Q: The target is the TonB C-terminal domain-containing protein from Pedobacter.
Target sequence: MKLLLTLLCTVICLTGLAQEKPQSDTTVYEFTVVQVMPKFKGGMKKFYEAVNANLQYPKGAKEAGIKGRVFLSFIVELDGRISNIKVDRKLGHGCDEAAIAAVQKTSFTEPAYYKDKPVRMLLNMPVGFGI
Starting antibody Fv, each chain numbered straight through from its own first residue: VH: QVQLQQSGPELEKPGASVKISCKASGYDFTSYFMNWVKQSHGKSLEWIGLIAPLFGKISYNQKFRGKATLTVDKSSSTAYMDLLSLTSEDSAVYFCARMIFDNNVMDYWGSGTPVTVSS VL: DIELTQSPAIMSASPGEKVTMTCSASSSSIISHWYQQKSGTSPKRWIYDTSKLASGVPGRFSGSGSGNSYSLTISSVEAEDDATYYCQQIFDGTRTFGSGTKVEIK

Folding the sequences together gives this model.
Amino acid sequence: MKLLLTLLCTVICLTGLAQEKPQSDTTVYEFTVVQVMPKFKGGMKKFYEAVNANLQYPKGAKEAGIKGRVFLSFIVELDGRISNIKVDRKLGHGCDEAAIAAVQKTSFTEPAYYKDKPVRMLLNMPVGFGI
Amino acid sequence: QVQLQQSGPELEKPGASVKISCKASGYDFTSYFMNWVKQSHGKSLEWIGLIAPLFGKISYNQKFRGKATLTVDKSSSTAYMDLLSLTSEDSAVYFCARMIFDNNVMDYWGSGTPVTVSS
Amino acid sequence: DIELTQSPAIMSASPGEKVTMTCSASSSSIISHWYQQKSGTSPKRWIYDTSKLASGVPGRFSGSGSGNSYSLTISSVEAEDDATYYCQQIFDGTRTFGSGTKVEIK
């Protein structure tokens, strides 16, 4: 009886410590699910303007008349930082790298929220060149 | 300025399908989400779903999966909703509504499309 | 299904009266939006992010609340406020509208 209770207590403590210690907020929510969108001062229009102000159109691409959009996705983190930037649709000619660099220089002031908690959220963003 | 022009009233029989249009003007169609909302006679509003035109991403209210299909034509700045297998319970006014990404609010609404399903 | 219940369903008020309507949910939310719909017309954005007034909304309107209960208040009603008011929240990705409060101005 005492040995069984000791084993049960030990298992509970070990499983509790392991689960709590590696407790992760790695879940990434879709923008359609969150209740509060991440914030940028002046709204998403100002965020796009900030990204565009950081954008350096590659000289070779501009001279070759390369126009279009690079499609990025990235994570808005719990502190509003942007991480894990991926190119979902390329334009090429150095534009993809320029788009990543432009977004890397920005961050949100507040994260997304779901059920009263800050959450990580996937954001999709087109970045235009010559359009 | 911003306008959402919906197609006219529909009168259909049970079992038919109908396609409702919502033509957007006065803004960049691909920069906003388009919602569809049902308002039954004398009743509240029910959200059907949304479509993000630029990405082609769609989110449905589970209640309307299999009933409604959302599409867009980016070249004409027009959103569409197909209603399938109509019943009298589908008789309602259907609104399109633009949604601002920043705060998930529906800021401009179409005039509504009445759909009447008669036996 | 999560329902948003608004109270009262219908109210009458005289010009100058203060009116308050509530939006209650079976599940907690962080934020509520409000729409005004006049008879025979489309809804209009009225209050967003719980307490922010849409452009053109008179200052006599205010919104507040958190969790399971949100309120819209008109400090001194006017004839033009005759309408139905709907709250709206998001639950598991579903945009859910309240049952509505019809305000009739006498």
Every structure and verdict here is a model's computed view of the interface, not a laboratory measurement. The first step pairs heavy-chain p.Lys57Tyr with light-chain p.Ile30Arg. Lys57, in CDR-H2, forms a salt bridge with target Glu30 and packs against target Phe31. Ile30, in CDR-L1, rests on target Val36, Tyr113 and Asp116. What happens?

A: The pair is predicted to be advantageous and becomes the parent. Tyr57 hydrogen-bonds to target Glu30 and Thr32, while Arg30 keeps its predecessor's packing and adds a salt bridge to Asp116. A likely factor is the positive charge now facing that acid, though the swaps are not tested apart. Some contacts go, including light-chain Asp92's salt bridge to target Lys115.

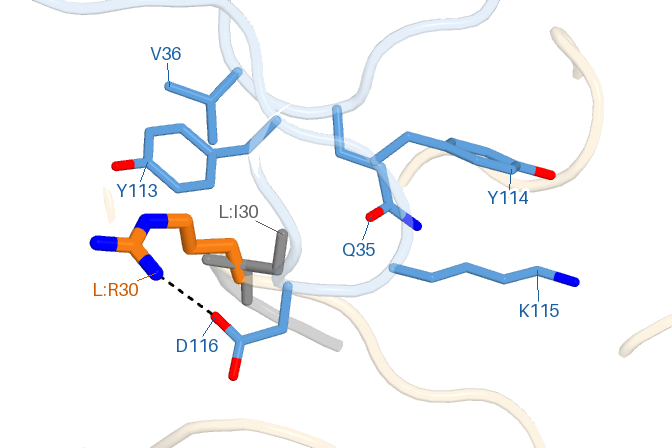
Light-chain p.Ile30Arg near target Val36, Tyr113 and Asp116, with the old side chain gray, the new one orange and target residues blue. Only one of the repeated predictions is pictured each time, with dashes for its possible hydrogen bonds; the text follows the consensus of the predictions, so the two can differ.

Q: The next step changes that tyrosine again, heavy-chain p.Tyr57Ser, alongside light-chain p.Arg95Glu. In CDR-L3, Arg95 packs on target Thr32, and its side chain hydrogen-bonds to that residue's backbone.

A: Predicted affinity falls sharply, and the parent stays. The model finds no binding pose it trusts, so there are no new contacts to read. Serine is much shorter than tyrosine, and glutamate reverses arginine's charge; either could contribute.

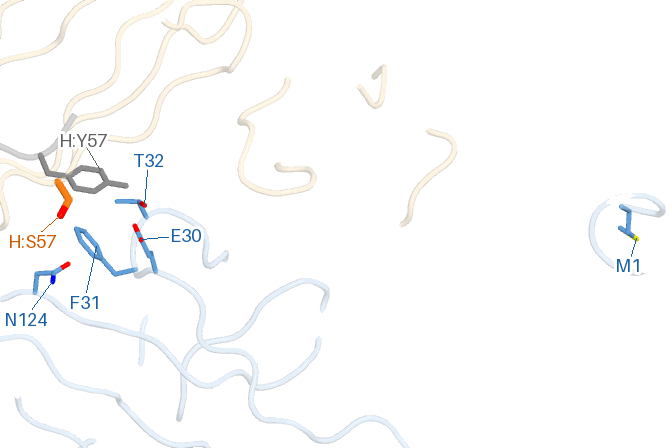
Heavy-chain p.Tyr57Ser near target Glu30, Phe31 and Thr32.

Q: What if position 57 stays aromatic? This step joins heavy-chain p.Tyr57Phe with light-chain p.Ser28Thr/p.Ser29Ile/p.Asp92Ser. The two CDR-L1 serines only skim target Gln35 and Asp116, with Ser28 also near Lys115. Asp92, in CDR-L3, hydrogen-bonds to target Tyr114.

A: This set is also predicted to be strongly damaging, again without a reliable pose, and is dropped. Phenylalanine keeps the ring but lacks the hydroxyl, so it cannot replace tyrosine's hydrogen bonds to Glu30 and Thr32. That may matter, but the three light-chain swaps cloud the verdict.

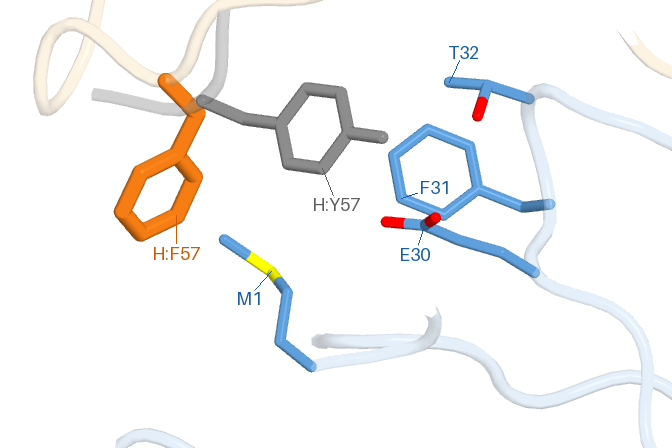
Heavy-chain p.Tyr57Phe, laid onto the earlier design's pose, near target Glu30, Phe31 and Thr32.

Q: Now the tip of CDR-H2: heavy-chain p.Leu54His/p.Phe55Arg, with light-chain p.Ser27Ala/p.Ser28Leu. Leu54 packs on target Arg69 and Pro126, and Phe55 on target Phe71. Ser27 and Ser28 make only glancing contact, both near target Lys115.

A: The combination underperforms the parent in silico by a wide margin, and no dependable pose emerges. One plausible problem is arginine at 55, a charged group replacing a greasy ring beside Phe71. The parent is unchanged.

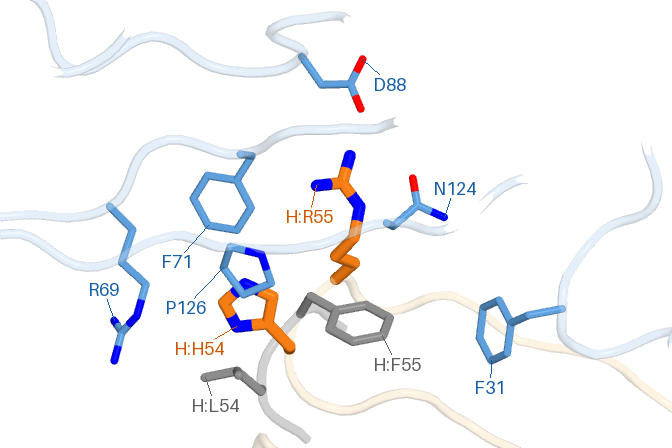
Heavy-chain p.Leu54His/p.Phe55Arg near target Arg69, Phe71 and Pro126.

Q: The next step is confined to CDR-L3: light-chain p.Phe91Tyr/p.Gly93Ser. Phe91 just grazes target Gln35, and Gly93 lies close to target Thr32 and Val33.

A: The result is worse than the parent, which is kept. Tyr91 does gain contacts, packing on target Lys115 and Asp116 and pairing backbone to backbone with Lys115, while Ser93 sits near Tyr114. But the whole pose shifts: heavy-chain Tyr57 gives up its hydrogen bond to and packing on Thr32, and light-chain Arg30 leaves Val36. The new contacts may not repay those losses.

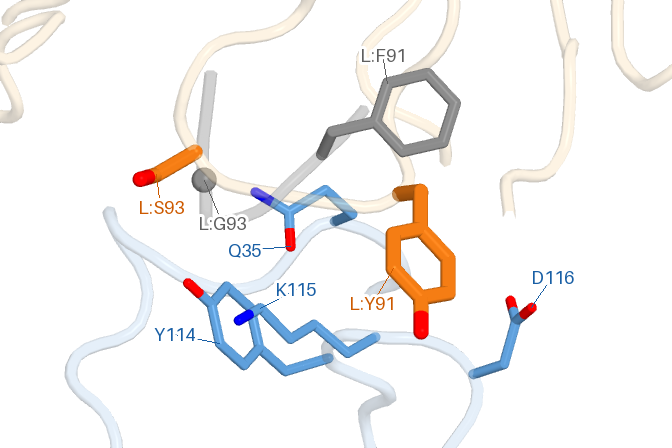
Light-chain p.Phe91Tyr/p.Gly93Ser near target Gln35, Tyr114, Lys115 and Asp116, with the old binder laid onto the new pose.

Q: This step brings lysine back at 57: heavy-chain p.Phe55Ile/p.Tyr57Lys/p.Met106Phe with light-chain p.Phe91Leu. Phe55 still packs on target Phe71, and Tyr57 still bonds to Glu30 and Thr32. Met106, in CDR-H3, has no steady target contact.

A: It is predicted to be tolerated, roughly level with the parent, and is not carried forward. Ile55 packs on target Phe31, Phe71 and Pro126. Lys57 restores the salt bridge to Glu30, consistent with its positive charge, and packs on Phe31 and Thr32. These contacts look richer, yet bring no predicted gain.

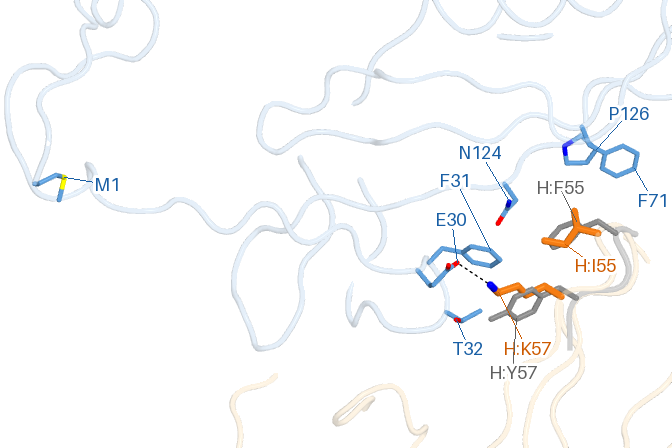
Heavy-chain p.Phe55Ile/p.Tyr57Lys near target Glu30, Phe31, Phe71 and Pro126.

Q: Next come four modest-looking changes: heavy-chain p.Phe33Tyr/p.Leu54Met/p.Asn104Thr and light-chain p.Gly93Ala. Phe33, in CDR-H1, packs on target Phe31. Leu54 covers Arg69 and Pro126. Asn104, in CDR-H3, lies near target Val34, Gln35 and Met37, and Gly93 near Thr32 and Val33.

A: Together they are predicted to be severely damaging, and the parent stands. Yet Tyr33 still packs on Phe31, Met54 reaches target Phe71, Asn124 and Pro126, Thr104 packs on Met37, and Ala93 on Val33. The contacts do not explain the drop.

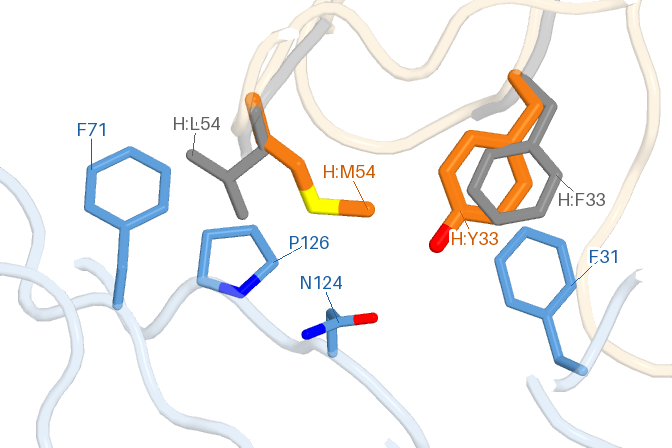
Heavy-chain p.Phe33Tyr/p.Leu54Met near target Phe31, Phe71 and Pro126, with the old binder laid onto the new pose.

Q: Another foursome: heavy-chain p.Phe55Val/p.Asn104Gln with light-chain p.Ile31Val/p.Phe91Leu. Phe55 packs on target Phe71, Asn104 lies near Met37, Ile31 in CDR-L1 packs on Val36, and Phe91 grazes Gln35.

A: This set outperforms the parent in silico and replaces it. Val55 keeps the packing on Phe71. Gln104 packs on Met37, and its side chain hydrogen-bonds to the backbone of target Phe31; glutamine's extra length over asparagine may help. Val31 and Leu91 make only light contact. Hydrogen bonds from Tyr57 to Thr32 and from Asp92 to Tyr114 disappear, so the gain is not a simple tally, nor can it be assigned to one swap.

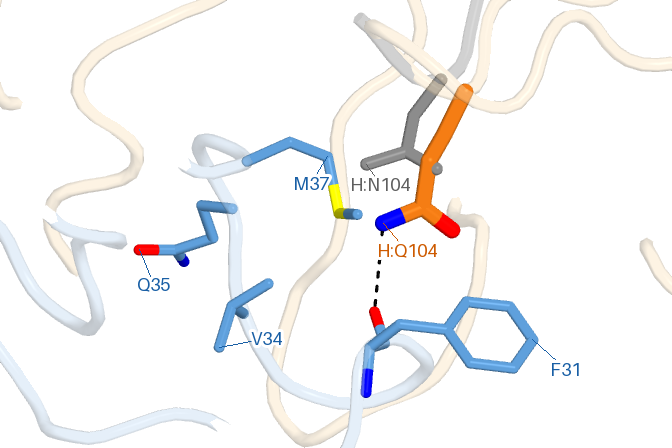
Heavy-chain p.Asn104Gln near target Phe31, Val34, Gln35 and Met37.

Q: With that new parent, the step is heavy-chain p.Phe33Tyr/p.Phe101Arg/p.Asp102Glu and light-chain p.Ile90Met. Phe33 packs on target Phe31. In CDR-H3, Phe101 packs on Phe31, Met37 and Leu123, while Asp102 packs on Met44 and its side chain hydrogen-bonds to that residue's backbone. Ile90, in CDR-L3, hydrogen-bonds to Gln35 through its own backbone.

A: Predicted affinity decreases greatly, with no credible pose, so the parent remains. Arg101 is the easiest suspect: it puts a charge where an aromatic ring meets greasy target side chains. Its three companions leave that unproven.

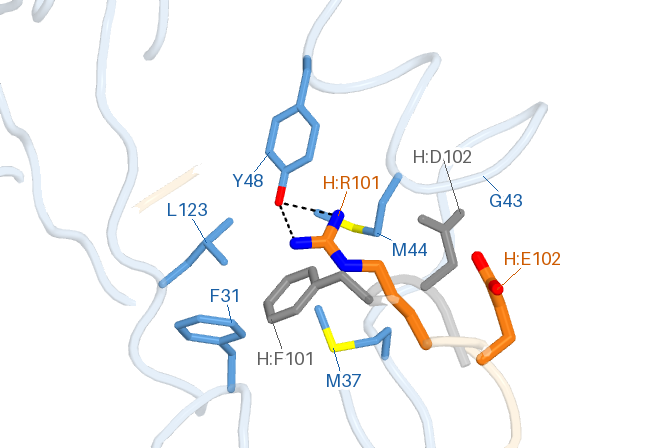
Heavy-chain p.Phe101Arg/p.Asp102Glu near target Met37, Met44 and Leu123.

Q: Positions 57 and 95 change together once more: heavy-chain p.Tyr57Thr, light-chain p.Arg95Lys. Tyr57 now packs on target Phe31 and Thr32. Arg95 packs on Thr32 and bonds to its backbone.

A: The pair is far worse than the parent in the model's ranking and is set aside. Thr57 merely comes near Thr32 and Asn124, as might be expected of a smaller side chain. Lys95 keeps the hydrogen bond to Thr32's backbone but not the packing. Elsewhere, heavy-chain Phe101 loses Phe31 and Met37.

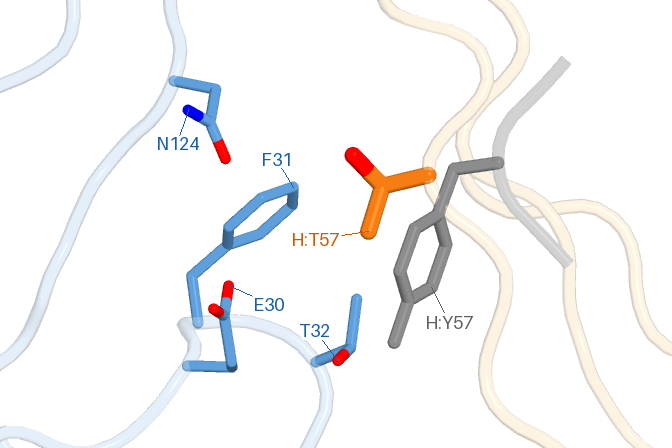
Heavy-chain p.Tyr57Thr near target Glu30, Phe31, Thr32 and Asn124.

Q: Does the CDR-L1 arginine matter? Light-chain p.Ser29Tyr/p.Arg30Tyr replaces it. Ser29 lies close to target Gln35, and Arg30 packs on Val36, Tyr113 and Asp116 while holding its salt bridge to Asp116.

A: The swap is predicted to be damaging, and the parent keeps Arg30. Both tyrosines only hover near Gln35 and Lys115. The salt bridge and packing are gone, as is light-chain Ser28's backbone hydrogen bond to Gln35. An uncharged tyrosine cannot replace the ionic contact, a likely part of the cost.

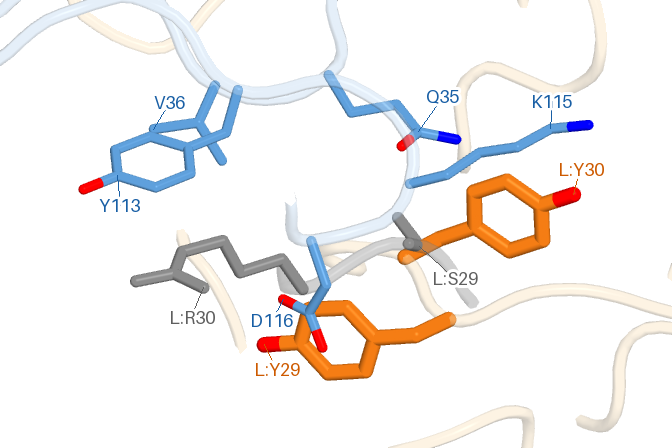
Light-chain p.Ser29Tyr/p.Arg30Tyr near target Val36, Tyr113 and Asp116.

Q: The next step is heavy-chain p.Pro53Ile/p.Gly56Asp. Both residues are in CDR-H2, and neither has a steady contact with the target.

A: The double swap is predicted to be advantageous and becomes the parent. Neither new side chain touches the target steadily. Nearby, heavy-chain Ala52 gains packing on Phe31 and Val55 on Asn124, while Gln104 loses its bond to Phe31's backbone. An indirect effect on the loop is possible, but the contacts do not settle it.

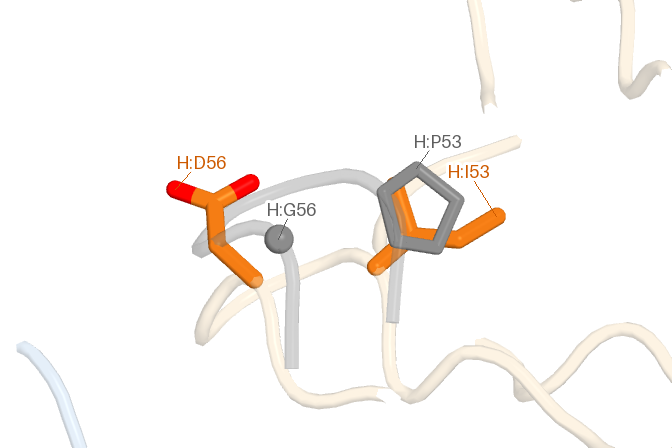
Heavy-chain p.Pro53Ile/p.Gly56Asp, with no target residue close enough to be drawn.

Q: Now larger side chains: heavy-chain p.Phe33Met/p.Ser59Arg and light-chain p.Ser28Phe/p.Gly93Tyr. Phe33 packs on target Phe31, and Ser59, in CDR-H2, on Thr32. Ser28 hydrogen-bonds to Gln35 through its backbone, and Gly93 sits near Thr32 and Val33.

A: Despite many added contacts, the set underperforms in silico, so the parent stays. Met33 still packs on Phe31. Arg59 forms a salt bridge with Glu30, Phe28 packs on Lys115 and Asp116, and Tyr93 packs on target Tyr29, Val33 and Tyr114. The contact list offers no clear reason for the decline.

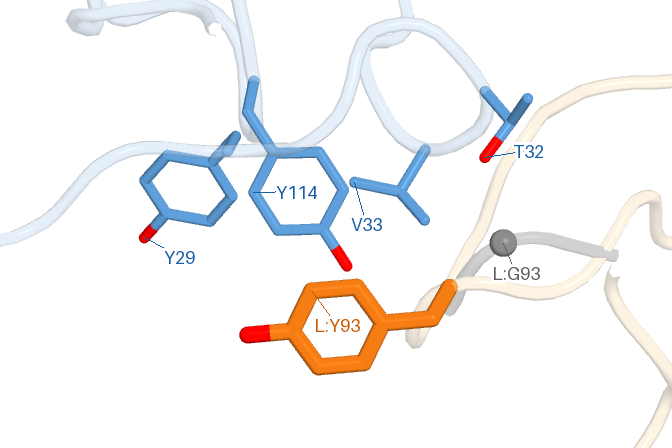
Light-chain p.Gly93Tyr near target Tyr29, Thr32, Val33 and Tyr114.

Q: This step is light-chain p.Lys52Asn/p.Ile90Asn. Lys52, in CDR-L2, has no steady target contact. Ile90 packs on target Gln35 and bonds to it through its backbone.

A: The model ranks it below the parent, which is retained. Asn90 keeps the backbone bond and adds side-chain hydrogen bonds to the backbones of Thr32 and Val34, but the packing on Gln35 goes. Trading a greasy side chain for a polar one may cost more than those bonds return.

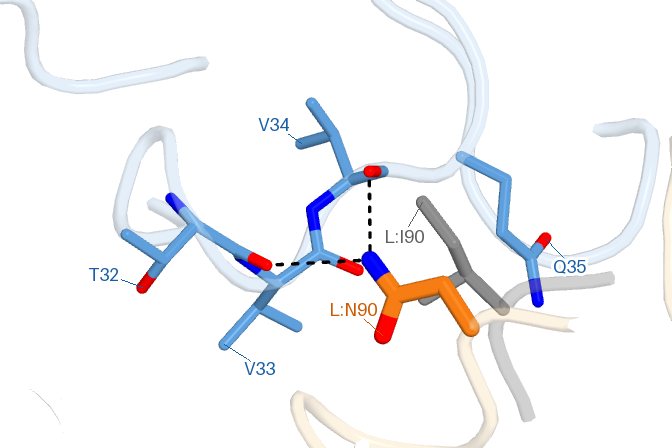
Light-chain p.Ile90Asn near target Thr32, Val33, Val34 and Gln35.

Q: Then heavy-chain p.Ala52Val/p.Phe101Val. Ala52 packs on target Phe31; Phe101 packs on Met37, Met44 and Leu123.

A: Predicted affinity drops heavily, and the parent holds. Val52 still packs on Phe31, but Val101 only brushes Met37 and Met44 and no longer reaches Leu123. Valine is much smaller than phenylalanine, so lost packing at 101 is a reasonable, if unisolated, explanation.

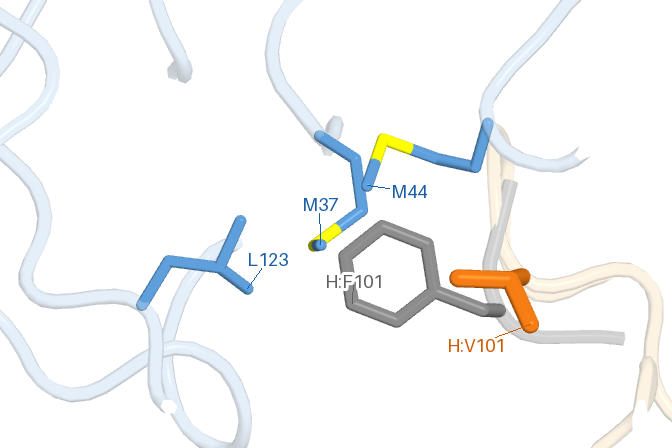
Heavy-chain p.Phe101Val near target Met37, Met44 and Leu123.

Q: The next step is heavy-chain p.Leu54Ala/p.Ile100Pro/p.Met106Phe with light-chain p.Leu91Ile. Leu54 packs on target Pro126, Leu91 skims Gln35, and CDR-H3 residues Ile100 and Met106 lack steady target contact.

A: This combination is predicted to be better than the parent and takes its place. Ala54 still packs on Pro126, while the other three new residues make no steady contact. Around them, heavy-chain Val55 gains Met125, Phe101 gains Pro38, and Gln104's side chain bonds to Gln35's backbone. No single swap can claim the improvement.

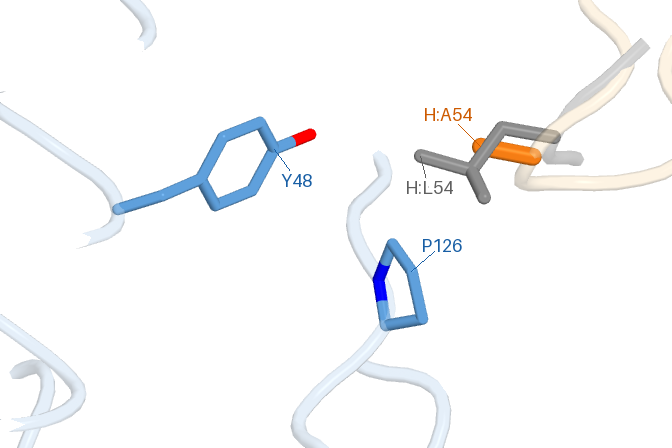
Heavy-chain p.Leu54Ala near target Tyr48 and Pro126.

Q: Which design finishes as the overall best?

A: The last one, which is predicted to be far better than the start.
Final antibody Fv: VH: QVQLQQSGPELEKPGASVKISCKASGYDFTSYFMNWVKQSHGKSLEWIGLIAIAVDYISYNQKFRGKATLTVDKSSSTAYMDLLSLTSEDSAVYFCARMPFDNQVFDYWGSGTPVTVSS VL: DIELTQSPAIMSASPGEKVTMTCSASSSSRVSHWYQQKSGTSPKRWIYDTSKLASGVPGRFSGSGSGNSYSLTISSVEAEDDATYYCQQIIDGTRTFGSGTKVEIK

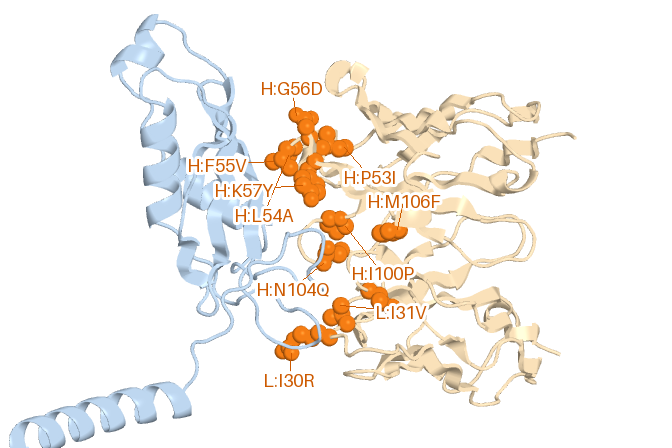
The whole final complex, with the target pale blue, the binder pale orange and the side chains that differ from the start shown as orange spheres.

Q: So what does this target want from a binder?

A: The predictions favor a greasy centre edged with well-placed polar and charged groups. Most swaps were tested in company, so these are leanings, not rules.

In the heavy chain, keep phenylalanine at 101, against target Met37, Pro38, Met44 and Leu123; arginine and valine both appear in heavily damaging sets. Keep Phe33 on target Phe31 too, since tyrosine and methionine bring no gain. Position 57 favors a side chain that is long and can bond to Glu30: tyrosine serves, and lysine is tolerated, while serine, threonine and phenylalanine all sit in strongly damaging sets. Small greasy residues suit 54 and 55, near Pro126, Asn124 and Met125. Gln104 can hydrogen-bond to the target's backbone, and Asp102 does so at Met44. Asp56 ends up in a salt bridge with target Arg89, a contact absent when it first appears.

In the light chain, Arg30 has the most consistent support: it arrives with a gain, and its removal accompanies a loss. It wants to face Asp116. Arg95 is best kept beside Thr32, Ile90 against Gln35, and Asp92 near Tyr114. Glycine is the safer choice at 93, where serine, alanine and tyrosine all come with declines.

Avoid putting charge into the greasy centre or shrinking its key aromatic ring. And do not simply count contacts: several designs gain them and are still predicted to be worse.